Student: What surface does this minibinder cover? The target is a hemerythrin-like domain-containing protein from Sphingomonas, possibly just one domain of it.

Target sequence: MPIAKLEREHRRILELAGSLEAIVAGPRPETPGLLMLARWNFTREVLSHLSNDDALVVVPLMGDRRPHIAQLAIQSRAQLRSLYDDFENHMDRWKGLPATTEWSYYRRDVQALIRRLRARIAAEESGIHHFLPVQRADPQPGLPADRRGVATE

Starting binder: NKKIEKELKELEKFLLKVEKIKGKDDEDVKFLKKMLKEVKKIAKNSDSPKKVRLLVKDVKDFIESFLN

The predicted pose of the binder on its target:
């Protein structure tokens, strides 16, 4: 189901965020390799997830018949777009290994970005994911009782 | 997208320059090759142009950081 996939993506993102955080919390590395790998894995997984989240959660719920849920999805999409923009600005600002004089600024920017991402993940799992029909309410083929009864045989 | 495919081919050329400088067995060269392979796959299979553009840009920036 889409929710299970999205929450597995959340767990992977949180793992990758922790790895990147550990690197930026320490001294500036002497070579770029470990930072490059951690940043690439994190960025790739996050950007893929934000695309999936938009398509599988946010856009579908913007069309929900319940006005309060549709409005929450609209607000969530605005936050999602803002987070995409934050990632783009971050990537544009920090190319390669940041200079020694900029390492503490880079650390701060990474920590802020990860904090925003964690907050969104927590909010989604405690809120908007519960409104996804199973979760979709679209017609399920074959759910007259005969299909269900056949499966128990 | 033909525009993204042309950019990816250019990045292959830049990666070859990095490989020439650092050597085929260099760990950074190995990472760059893996990144380029992954972004090619994403570009071919993704329906998110913004995601693809950002990831291609990220690989480009990494490759260029070794070429000054």
């Amino acid at each position: 189901m889409p929710i299970a996939k999205l929450e597995r993506e959340h767990r992977r993102i949180l793992e990758l965020a922790g790895s990147l955080e550990a690197i930026v919390a320490g001294p500036r590395p002497e070579t770029p390799g470990l930072l490059m790998l951690a940043r690439w894995n994190f960025t790739r997984e996050v950007l893929s997830h934000l695309s999936n989240d938009d398509a599988l959660v946010v856009v579908p719920l913007m069309g929900d018949r319940r006005p309060h849920i549709a409005q929450l999805a609209i607000q969530s999409r605005a936050q999602l777009r803002s987070l995409y923009d934050d990632f783009e600005n971050h990537m544009d600002r920090w190319k390669g290994l940041p200079a020694t004089t900029e390492w503490s600024y880079y650390r701060r920017d990474v920590q802020a970005l990860i904090r925003r991402l964690r907050a969104r993940i927590a909010a989604e799992e405690s809120g908007i994911h519960h409104f996804l029909p199973v979760q979709r309410a679209d017609p399920q083929p074959g759910l007259p009782a005969d299909r269900r009864g056949v499966a128990t045989e | 997208n033909k525009k993204i495919e042309k950019e990816l081919k250019e990045l292959e050329k830049f990666l070859l320059k990095v490989e020439k400088i650092k050597g085929k067995d260099d760990e950074d060269v190995k990472f760059l090759k893996k990144m380029l392979k992954e972004v090619k796959k994403i570009a071919k299979n993704s329906d998110s142009p913004k995601k693809v553009r950002l990831l291609v840009k990220d690989v480009k920036d990494f490759i260029e950081s070794f070429l000054n």

Tutor: It covers a mostly helical face. One target stretch runs from P32 to S51 and includes M36, W40, R44 and L47. Another presents Y84, E88, M91 and D92, followed by a loop containing K95. The binder meets them with its second and third helices. All structures and changes in binding here are computed predictions, unconfirmed by measurement.

Student: With the starting binder as the template, how does E38L+L54I fare?

Tutor: It ranks far worse, and no reliable bound arrangement emerges. In the template, binder E38 hydrogen-bonds to target W40 and forms a salt bridge with R44, neither of which a leucine side chain can do. Binder L54 rests against target L47, Y84 and E88, where isoleucine would branch closer to the backbone. Either mutation could be responsible, and neither is kept.

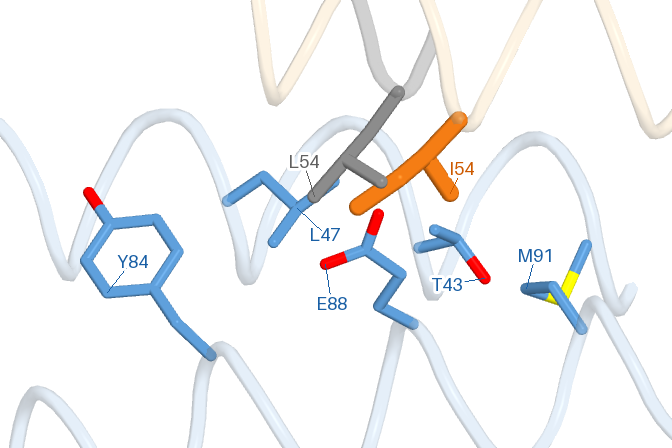
L54I is shown near target L47, Y84 and E88, with the old side chain gray, the new one orange and target residues blue. In every panel, a dashed line is a polar contact in that particular model; only those that persist from model to model count as bonds in the text.

Student: What about V39M in the second helix?

Tutor: This design ranks far worse, with no dependable placement on the target. Binder V39 sits against the ring of target W40. Methionine is also hydrophobic but longer, so the likely problem is a lack of room.

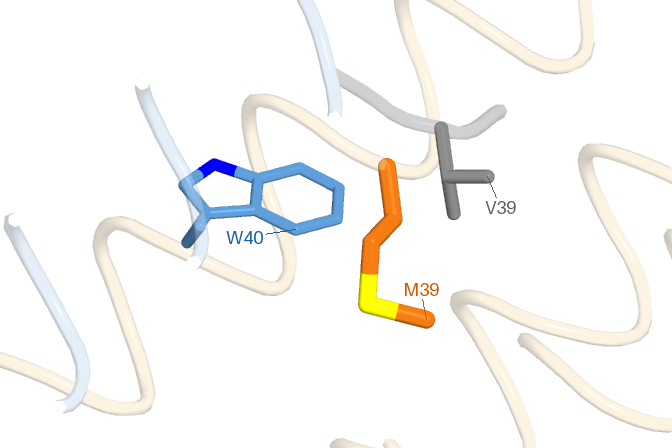
V39M is shown beside target W40.

Student: And the charge reversal K41D?

Tutor: It ranks better and becomes the template. Neither lysine nor aspartate at binder position 41 keeps a steady contact with the target, so contacts do not explain the gain. Making a lysine-rich binder less positive might help near the target's arginines, but that is conjecture.

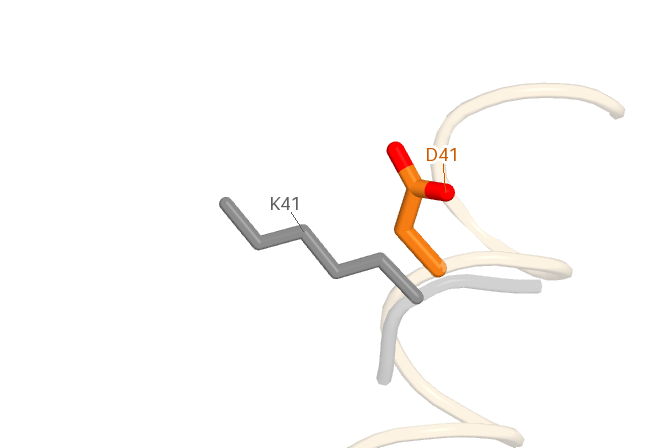
K41D is shown with no target residue near enough to draw.

Student: What does L55N do in the third helix?

Tutor: The design ranks far worse. Binder L55 nestles among target W40, T43, R44 and L47, whereas asparagine only grazes R44 and L47. Contacts shift elsewhere too, with binder D28 and M35 both losing target M36. A polar amide is probably a poor substitute in this greasy hollow.

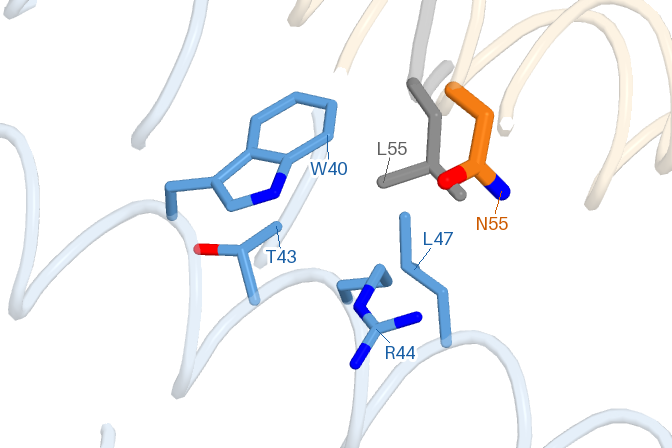
L55N is shown among target W40, T43, R44 and L47.

Student: And L55A, which stays nonpolar?

Tutor: That also ranks far worse, and the binder finds no convincing position. Alanine's methyl group would leave much of leucine's space empty. Together, these substitutions suggest that the site needs both bulk and hydrophobicity, so L55 stays.

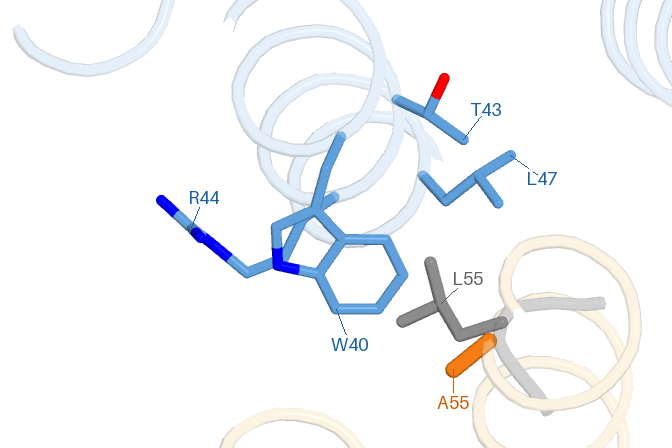
L55A, laid onto the earlier design's pose, is shown with target W40, T43, R44 and L47.

Student: How does D61E come out?

Tutor: Far worse than the template. Binder D61 lies against target K95. Glutamate keeps that contact, but its longer side chain brings a negative charge close to target D92. Repulsion between the acids is a plausible cause.

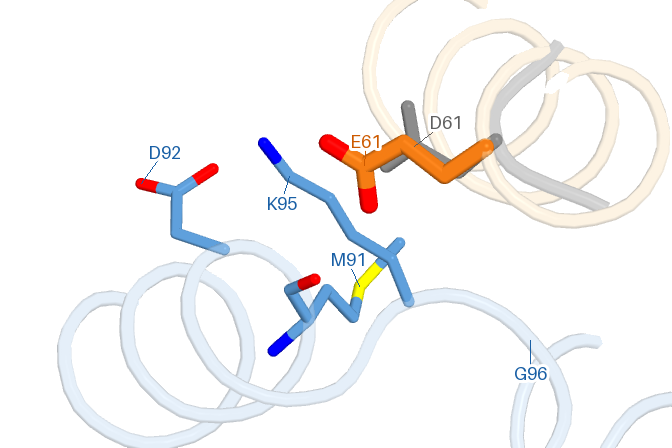
D61E is shown near target M91, D92 and K95.

Student: What happens with L54Y+F66M?

Tutor: The pair ranks far worse and yields no trustworthy complex. Tyrosine may crowd the space binder L54 occupies by target L47, Y84 and E88. Methionine removes the ring that binder F66 lays against target M36. Their effects cannot be separated, and the template keeps both original residues.

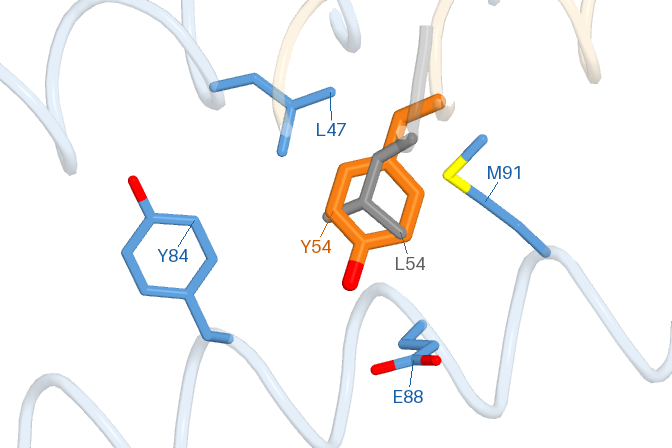
L54Y is shown with target L47, Y84, E88 and M91.

Student: Where does D61Y rank?

Tutor: It ranks far better and is carried forward alongside K41D. Where aspartate touched only target K95, tyrosine lies against M91, D92 and K95 and hydrogen-bonds to D92. Binder K57 also gains a salt bridge with target E88 and a contact with M91. The ring probably supplies a broad packing surface, while its hydroxyl offers the target acid a hydrogen-bond donor.

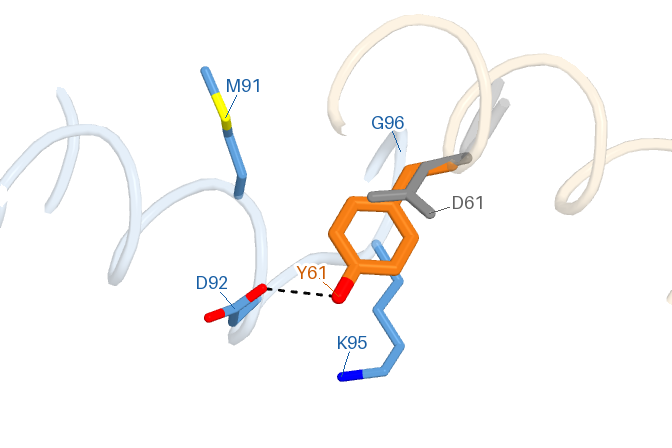
D61Y is shown beside target M91, D92, K95 and G96.

Student: How does Y61M compare with that template?

Tutor: It ranks far worse. Methionine still touches target K95, but loses the packing on M91 and D92 and the hydrogen bond. Farther away, binder M35 loses target M36. Hydrophobic character alone seems insufficient at position 61, and tyrosine stays.

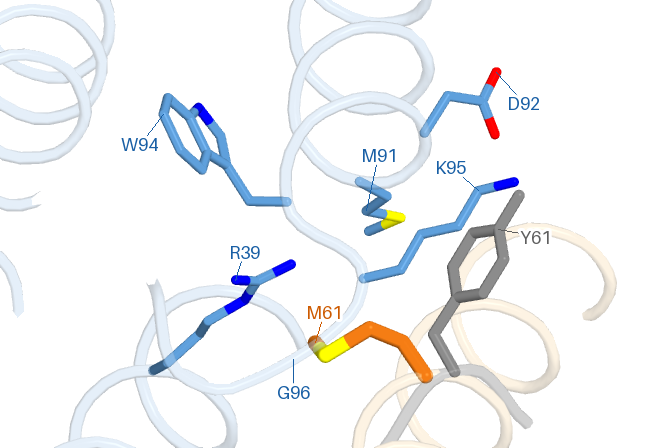
Y61M is shown near target M91, D92 and K95.

Student: And shortening an acid with E38D?

Tutor: The ranking is about the same. Aspartate preserves the hydrogen bond to target W40 and the salt bridge with R44, and packs against both. Elsewhere, binder L55 loses target T43 and binder K57 loses target M91. Either acid length appears workable, and the template retains E38.

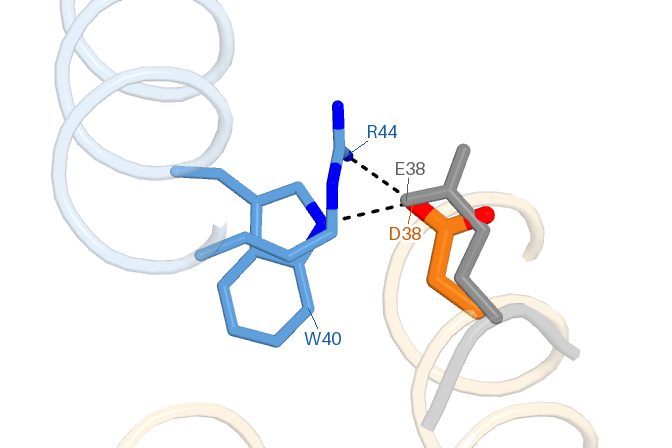
E38D is shown with target W40 and R44.

Student: What about K34R+E38L?

Tutor: That design ranks far worse, without a credible bound pose. Binder K34 already sits near the like charge of target R44. Arginine keeps that positive charge, while leucine removes the neighboring acid and its bonds to target W40 and R44. E38L has now appeared in two pairs that rank far worse, which casts suspicion on it, although neither isolates it.

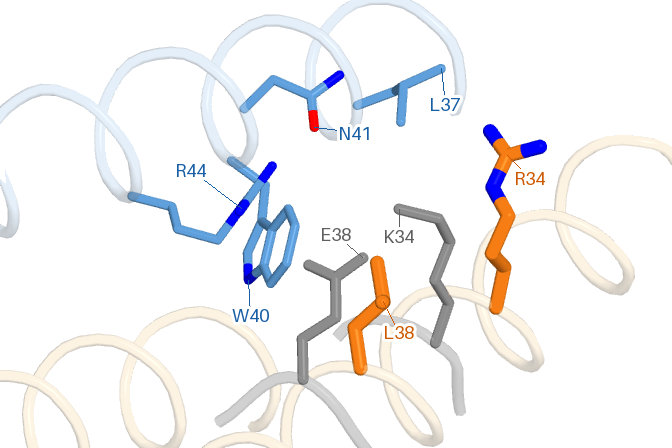
K34R+E38L is shown near target L37, W40, N41 and R44.

Student: How does M35F+D58Q do?

Tutor: It ranks better, and both mutations join the template. Binder M35 touched target M36 and W40, and phenylalanine extends that packing to L37. At binder position 58, glutamine stays against target W40 and M91 but gives up aspartate's salt bridge with R39. Binder K57 also loses target M91, and binder F62 loses target G96 and L97. Fuller hydrophobic packing could help, as could removing a charge beside nonpolar residues, but neither mutation can be credited individually.

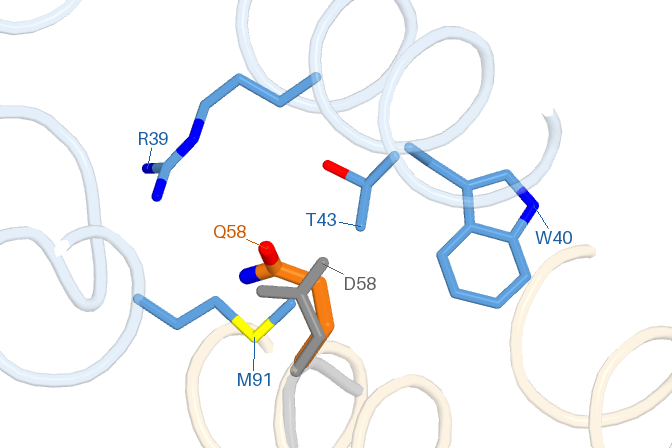
D58Q is shown with target R39, W40, T43 and M91.

Student: What is the effect of E27K?

Tutor: The rank is essentially unchanged, so it is not adopted. Binder E27 only brushes target L34, and lysine has no lasting contact. Target W40 gains a contact with binder F62 and loses one with V39. Position 27 is probably too peripheral for its charge to matter much.

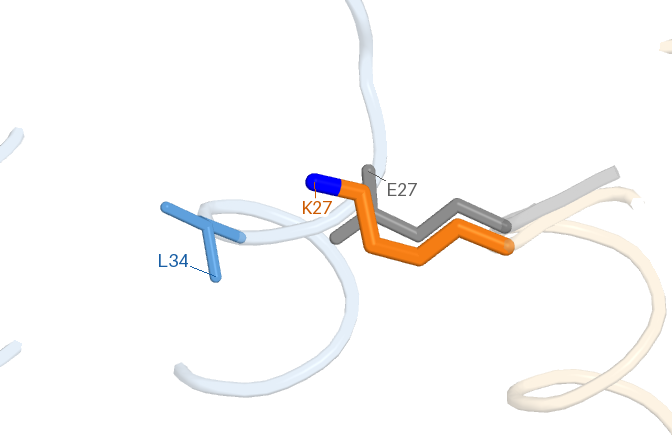
E27K is shown near target L34.

Student: And a larger ring, with Y61W?

Tutor: It ranks about level with the template, which keeps tyrosine. Tryptophan no longer packs on target D92, but still hydrogen-bonds to it and lies against M91 and K95. Both residues combine an aromatic surface with a donor, which may be what aspartate, glutamate and methionine lack here.

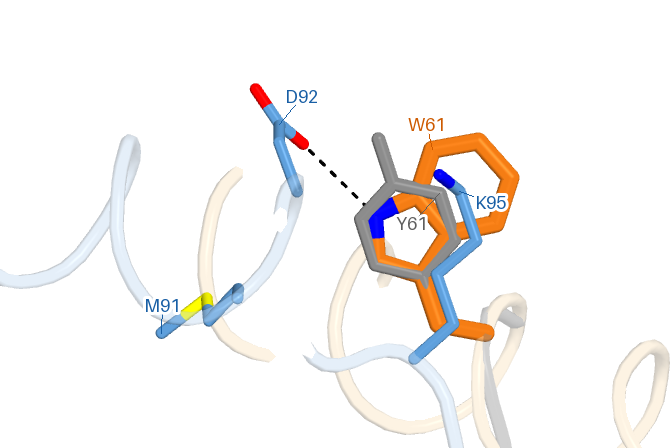
Y61W is shown beside target M91, D92 and K95.

Student: How does F31L+E38K fare?

Tutor: It ranks about the same and is not carried forward. Leucine at binder position 31 covers target G33, M36 and L37, as phenylalanine did. Lysine at 38 gives up the hydrogen bond and salt bridge, instead packing against target W40 and R44 despite sharing the arginine's charge. Binder V39 and Q58 lose contact with W40. The mutations might offset each other, but the salt bridge is evidently dispensable in this combination, so its loss alone may not explain the E38L pairs.

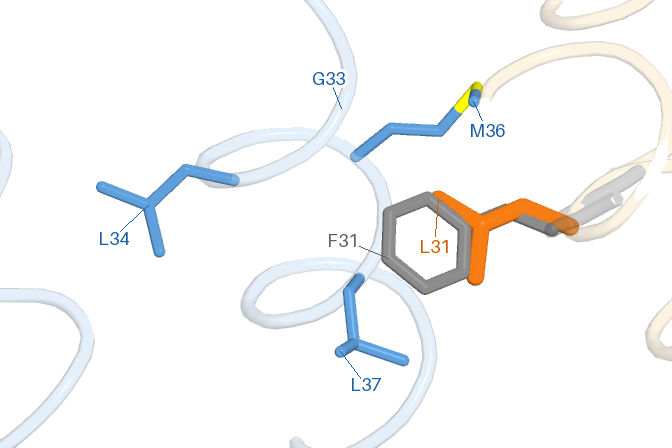
F31L is shown with target G33, L34, M36 and L37.

Student: What does K34P do?

Tutor: This one ranks worse. Proline removes binder K34's charge from the vicinity of target R44, but makes no steady contact itself. Binder D28 loses its packing on target P32 and its hydrogen bond to the G33 backbone, while binder F31 loses target L37. Proline lacks the backbone NH used in helical hydrogen bonding, so it may distort the second helix and displace those residues.

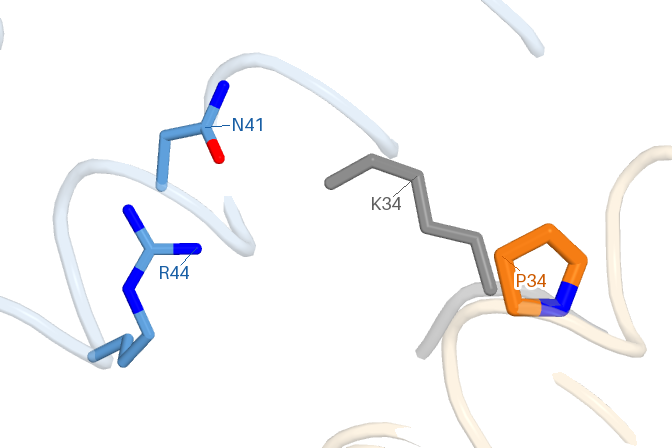
K34P is shown near target N41 and R44.

Student: And D28N?

Tutor: There is no real change in rank, and the template keeps aspartate. Asparagine likewise touches target P32 and M36 and hydrogen-bonds to the G33 backbone, although binder V39 loses target W40. A small polar side chain seems sufficient here, with or without charge.

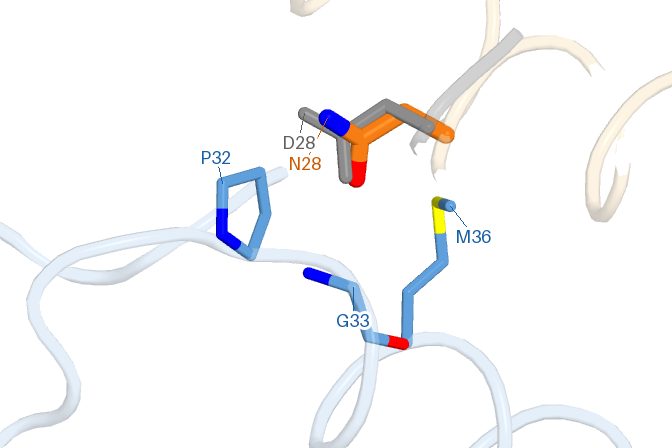
D28N is shown with target P32, G33 and M36.

Student: Which design is best overall?

Tutor: The template carrying M35F+K41D+D58Q+D61Y. It ranks far better than the starting binder, and its interface is predicted with confidence.

Final binder: NKKIEKELKELEKFLLKVEKIKGKDDEDVKFLKKFLKEVKDIAKNSDSPKKVRLLVKQVKYFIESFLN

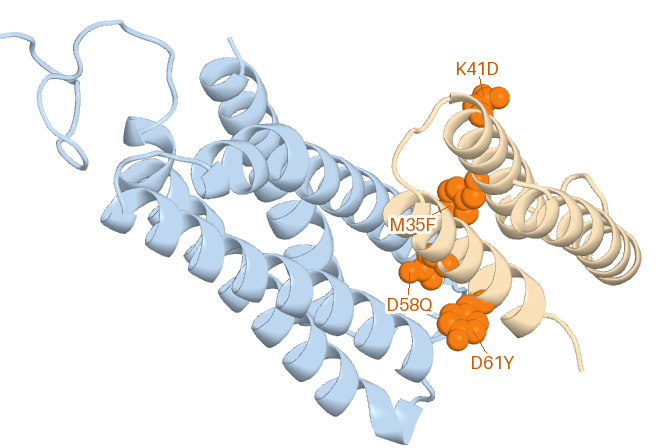
The final complex is shown with the target pale blue, the binder pale orange and the side chains that differ from the start as orange spheres.

Student: So what does this target want from a binder?

Tutor: The predictions favor closely fitted hydrophobic packing around target W40, with leucine at binder position 55 and compact valine at 39. Binder F31, F35, F62 and F66 cover the area around target M36, while L54 spans target L47, Y84 and E88, although these positions were never changed on their own. F35 and Q58 are favored as a pair, and D41 for reasons the contacts do not reveal.

At binder position 61, the models prefer an aromatic hydrogen-bond donor, tyrosine or tryptophan, facing target M91, D92 and K95. Nearby, binder R53 and K57 pair with target E88, and K57 also with D92. Position 38 accepts either acid, and lysine alongside F31L, while 27 and 28 tolerate the polar swaps tried.

The predictions disfavor alanine or asparagine at binder position 55, methionine at 39, glutamate or methionine at 61, and proline at 34. Leucine at 38, replacements for L54, F66M and K34R also warrant caution, though the evidence against them comes only from paired mutations.